Biochemist: The target is a C2H2-type domain-containing protein from Acinetobacter: MGNDKQTQLSEYVYRVYLDWFSVAKGGRKQTPLEGLYYCTTELKQEQRVSSWSIVLKLGEYSQEALLWFLVDAQQRVAIGDVIDLMEGSRCVGQAIVYLVELQNMLNFWFETCQICDGQGRLVLYMDEKYHRPILCCDECDLVVNLHNQEKLHIRQVKLGHITLADIGKYKLEQYARHIYKK

The starting minibinder is: DEEEFFRELKETKDIEAMEEIFDEYLERKGENAREGLRLLAAFVKQTGDEELGQELFREMIKNSPILKEFFQ

Structural biologist: Every structure and binding effect here is computed rather than measured.

Biochemist: What does Phe57→Gln + Phe70→Thr do to the binder?

Structural biologist: It is predicted to impair binding severely. In the starting design, our reference, Phe57 nestles among the target's Tyr17, Ile79, Ile96 and Tyr98, while Phe70 touches target Gln63. The variant has no reliable pose, plausibly because glutamine suits that hydrophobic patch poorly, though either edit could be responsible.

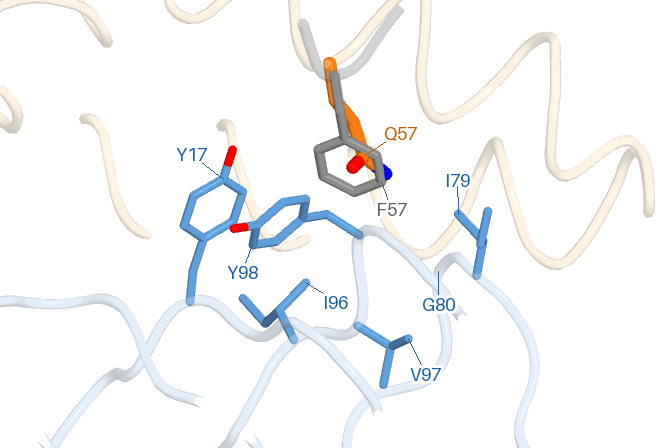
Phe57→Gln is overlaid on the reference pose near target Tyr17 and Ile79, with the old side chain gray, the new orange and target residues blue. Dashes in these pictures mark polar contacts in a single prediction; the discussion ignores those that don't recur across predictions.

Biochemist: And Arg38→Gln, in helix 3?

Structural biologist: The calculation strongly disfavors it. Arg38 forms a salt bridge with target Asp19, hydrogen-bonds to Gln94 and rests against Ile96. Glutamine leaves the docking uncertain, perhaps because it is too short to span those partners.

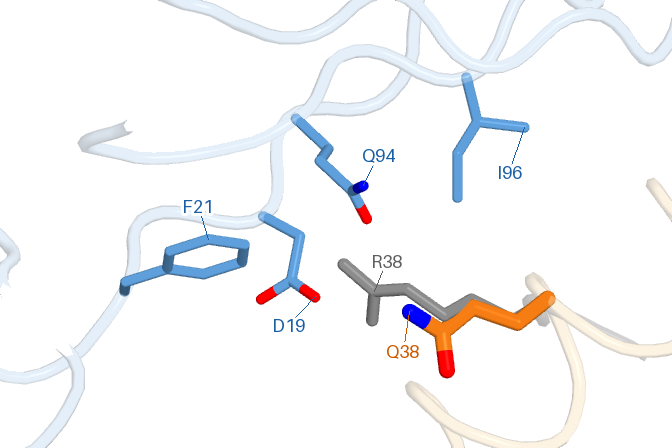
Arg38→Gln is overlaid on the reference pose beside target Asp19 and Gln94.

Biochemist: What about Arg34→Leu + Arg38→Ile?

Structural biologist: The pair is heavily disfavored. Both binder arginines pair with target Asp19, and hydrocarbon side chains can offer that carboxylate neither charge nor hydrogen bonds. This may be why no convincing complex emerges.

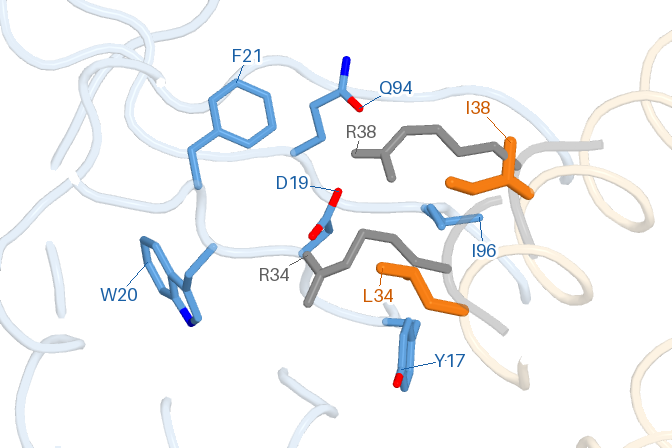
Arg34→Leu + Arg38→Ile is shown with target Asp19, Gln94 and Ile96.

Biochemist: How does Gln54→Phe fare in helix 4?

Structural biologist: Predicted binding is greatly impaired. Gln54 lies against target Leu99, which might seem to welcome a hydrophobic ring, yet the variant cannot be placed reliably. That contact doesn't explain the loss.

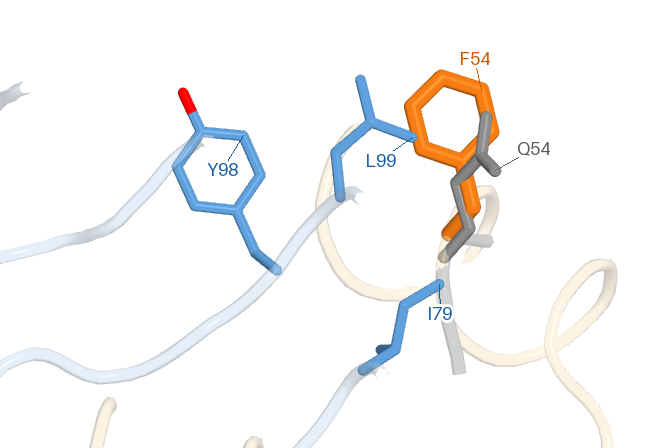
Gln54→Phe is shown near target Tyr98 and Leu99.

Biochemist: What comes of Ala41→Asp + Val44→Lys?

Structural biologist: It is strongly disfavored, with no dependable pose. Ala41 sits against target Gly80, and Val44 against Ile79. I suspect that this close approach of helix 3 leaves little room or water for larger, charged groups.

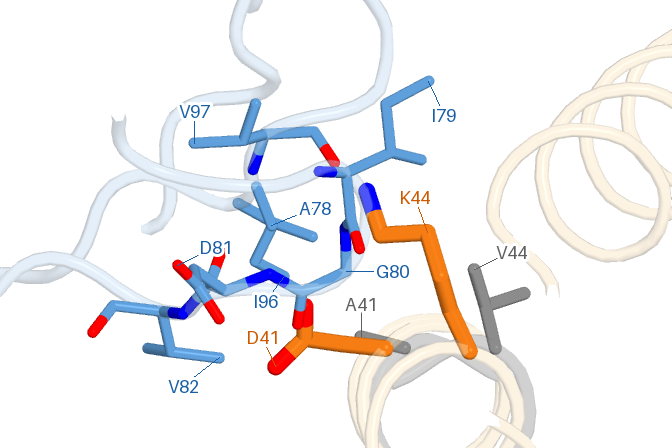
Ala41→Asp + Val44→Lys is overlaid on the reference pose by target Ile79 and Gly80.

Biochemist: And Phe57→Trp + Phe71→Leu?

Structural biologist: This step is predicted to impair binding sharply. Both phenylalanines lean on target Tyr17. Tryptophan may crowd the patch, or leucine may cover it less well, but the variant's placement is too uncertain to tell.

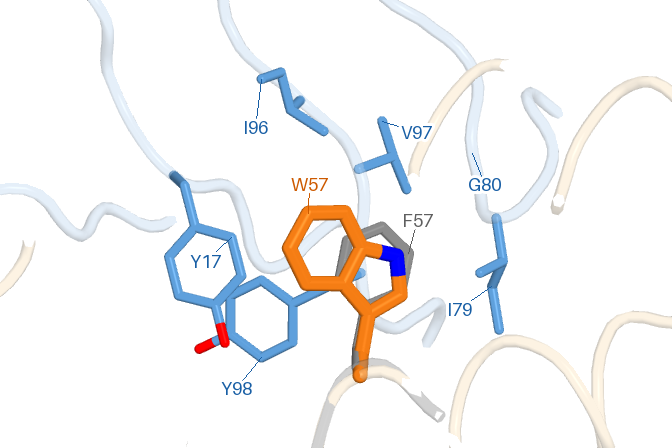
Phe57→Trp is overlaid on the reference pose among target Tyr17, Ile96 and Tyr98.

Biochemist: What happens with Glu50→Phe + Phe70→Trp?

Structural biologist: The calculation disfavors it by a wide margin and finds no trustworthy pose. Glu50 touches target Ile79 and makes a salt bridge with Arg76, which phenylalanine cannot replace. Extra bulk at binder position 70, beside target Gln63, may also contribute.

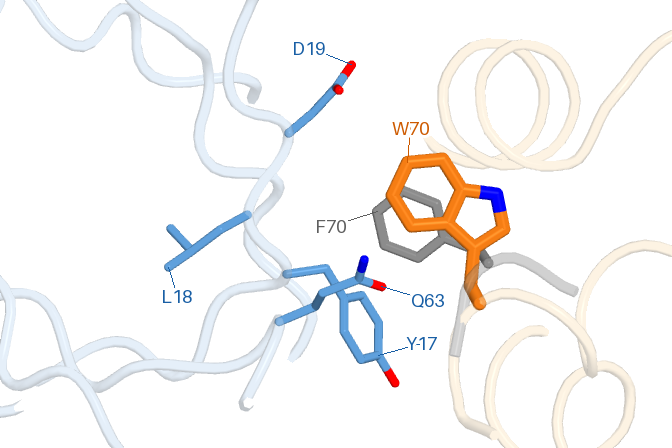
Phe70→Trp is overlaid on the reference pose near target Tyr17 and Gln63.

Biochemist: How about Lys45→Ala?

Structural biologist: It is predicted to impair binding greatly, and the docking becomes unclear. Lys45 passes over target Gly80 to form a salt bridge with Asp81. Alanine probably lacks the reach and charge that this spot suits.

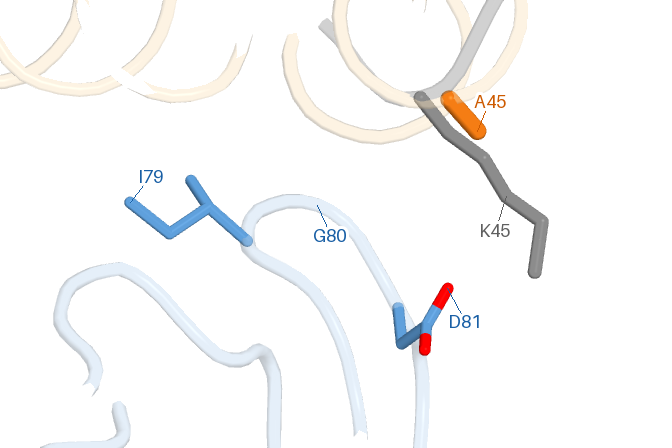
Lys45→Ala is overlaid on the reference pose beside target Gly80 and Asp81.

Biochemist: And Phe57→Trp + Ile61→Met?

Structural biologist: That is strongly disfavored, leaving no credible pose. Ile61 joins Phe57 against target Tyr17. Both variants carrying Trp57 fare poorly, which suggests crowding, but neither isolates that edit.

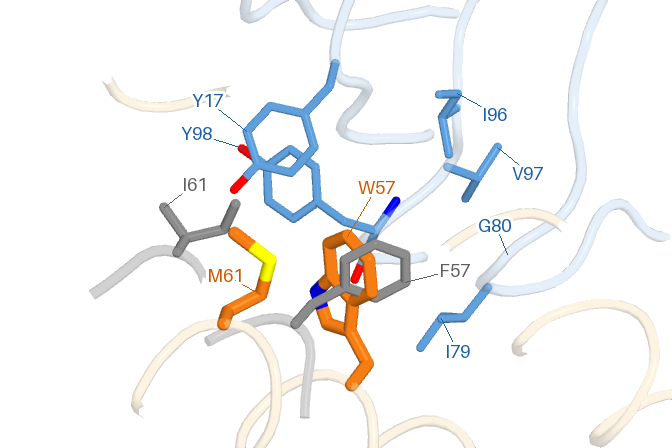
Phe57→Trp + Ile61→Met is shown with target Tyr17, Ile79 and Tyr98.

Biochemist: What does Ala41→Gly + Phe70→Met give?

Structural biologist: A large predicted impairment, with the complex unresolved. The original residues touch target Gly80 and Gln63, respectively. Glycine removes a methyl group and may loosen helix 3, while methionine replaces a flat ring with a flexible chain. Either could matter.

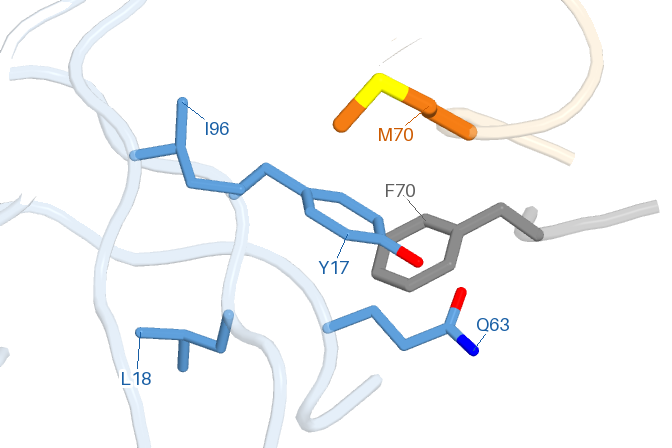
Phe70→Met is shown near target Tyr17 and Gln63.

Biochemist: And Leu37→Glu?

Structural biologist: It is heavily disfavored by the calculation. Leu37 reaches from helix 3 to target Tyr17 and Ile96. Burying a carboxylate there is likely costly, which could explain why the variant has no clear docking position.

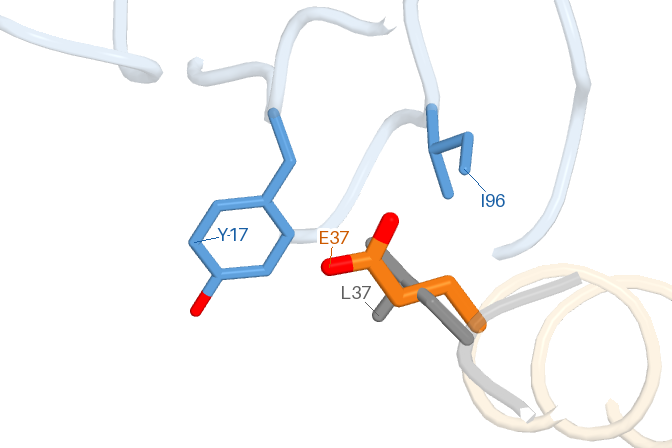
Leu37→Glu is overlaid on the reference pose against target Tyr17 and Ile96.

Biochemist: What about Lys13→Glu + Lys45→Arg?

Structural biologist: This is predicted to improve binding and becomes the reference. Binder position 13, in a loop, makes no lasting target contact before or after. Arg45 lies against target Gly80 and Asp81, though without lysine's salt bridge. Its broader end may pack better, but the gain cannot be assigned to either edit alone.

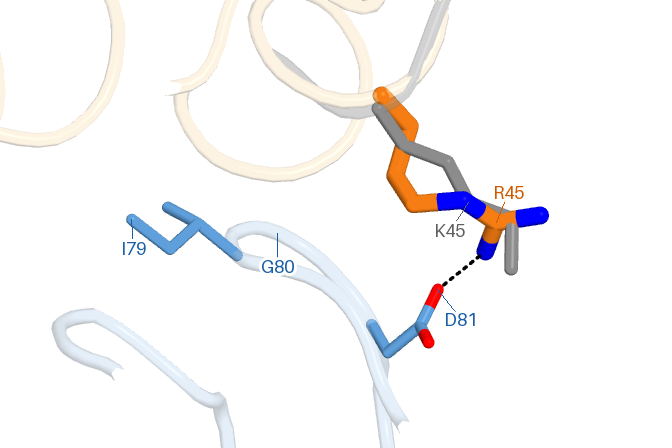
Lys45→Arg is shown beside target Gly80 and Asp81.

Biochemist: How does Arg38→Tyr fare on that background?

Structural biologist: The calculation favors it, so it joins the reference. Arg38's salt bridge to target Asp19 goes, but tyrosine hydrogen-bonds to both Asp19 and Gln94 and extends the packing to Val82, Gln94 and Ile96. Binder Glu50 also gains a hydrogen bond to the backbone of target Ile79. A ring with a polar tip seems to suit this mixed surface.

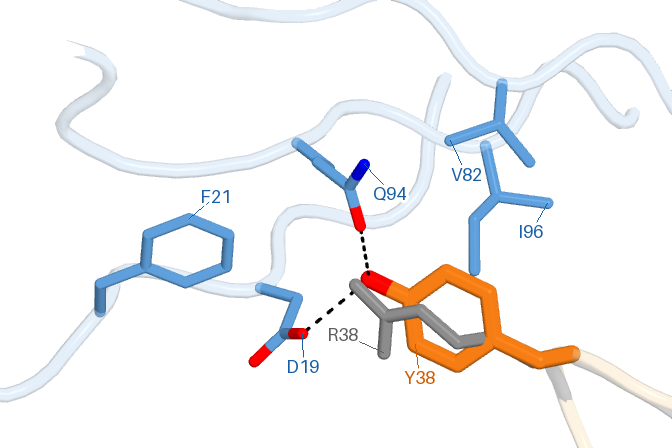
Arg38→Tyr is shown among target Asp19, Val82, Gln94 and Ile96.

Biochemist: And Tyr38→Leu?

Structural biologist: It is predicted to impair binding substantially. Leucine retains only the contact with target Ile96, losing tyrosine's hydrogen bonds, and Glu50 loses its backbone bond too. Binder Phe70 now touches target Asp19, apparently without compensating. Hydrophobicity alone seems insufficient at position 38.

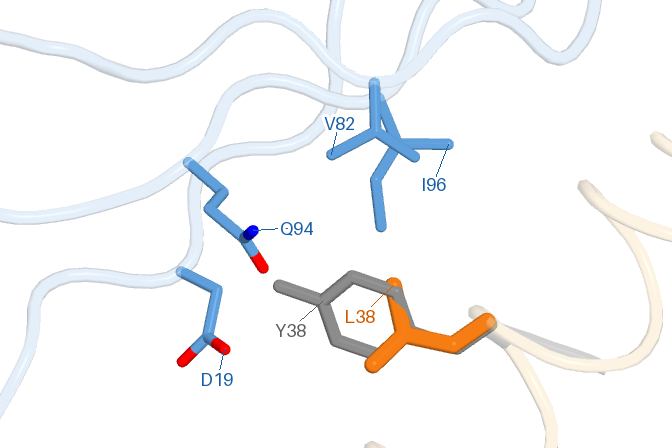
Tyr38→Leu is shown with target Asp19, Gln94 and Ile96.

Biochemist: What happens with Ala41→Ile + Phe57→Leu?

Structural biologist: The step is strongly disfavored and yields no reliable complex. Isoleucine may be too bulky where Ala41 meets target Gly80, and leucine may underfill the hydrophobic patch that Phe57 covers.

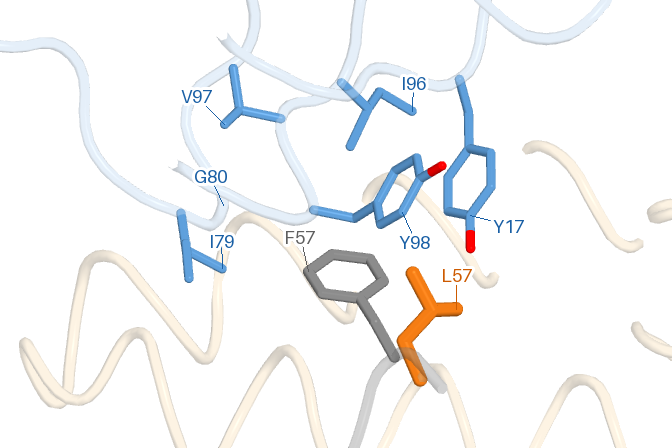
Phe57→Leu is overlaid on the reference pose among target Tyr17, Ile79 and Ile96.

Biochemist: How about Tyr38→Glu?

Structural biologist: Predicted binding is severely impaired, and the pose is uncertain. The ring that covers target Val82 and Ile96 is gone, and a negative charge would probably repel Asp19.

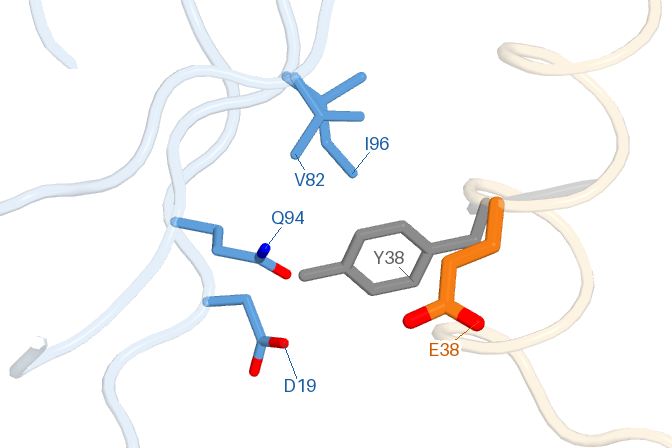
Tyr38→Glu is overlaid on the reference pose near target Asp19 and Val82.

Biochemist: And Phe70→Leu, in helix 5?

Structural biologist: Predicted binding is essentially unchanged, so the reference keeps Phe70. Leucine touches target Tyr17 instead of Gln63. Binder Ile61 gains contact with target Tyr98, while Phe57 loses its packing against Tyr17 and Ile96, and Glu50 against Ile79. These shifts may roughly cancel.

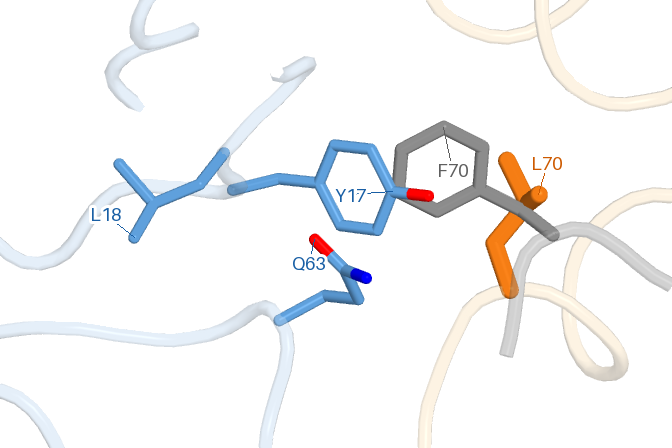
Phe70→Leu is shown beside target Tyr17 and Gln63.

Biochemist: Which design is best overall?

Structural biologist: The one carrying Lys13→Glu + Arg38→Tyr + Lys45→Arg, which has a confidently modelled interface and is strongly favored over the start: DEEEFFRELKETEDIEAMEEIFDEYLERKGENAREGLYLLAAFVRQTGDEELGQELFREMIKNSPILKEFFQ

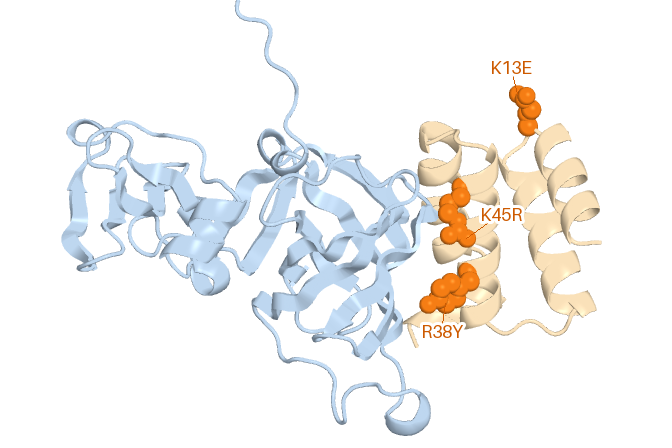
The final complex has the target in pale blue and the binder in pale orange, with side chains that differ from the start as orange spheres.

Biochemist: So what does this target want from a binder?

Structural biologist: The predictions favor a hydrophobic center, with binder Leu37, Phe57, Ile61 and Phe71 around target Tyr17, and Phe57 also reaching Ile79, Ile96 and Tyr98. Compact Ala41 and Val44 fit against the target's Ile79–Gly80 stretch. Apart from Leu37, the evidence for these choices comes from paired edits.

Around that center, they favor tyrosine at binder position 38, combining packing with hydrogen bonds to target Asp19 and Gln94. They also support keeping Arg34 by target Asp19, a long basic residue at 45 by Asp81, Glu50 by Arg76 and Gln54 by Leu99. Position 70 accepts phenylalanine or leucine.

They argue against acids at 37 or 38, leucine or glutamine at 38, alanine at 45, phenylalanine at 54 and, less certainly, changing the size of residues 41 and 57.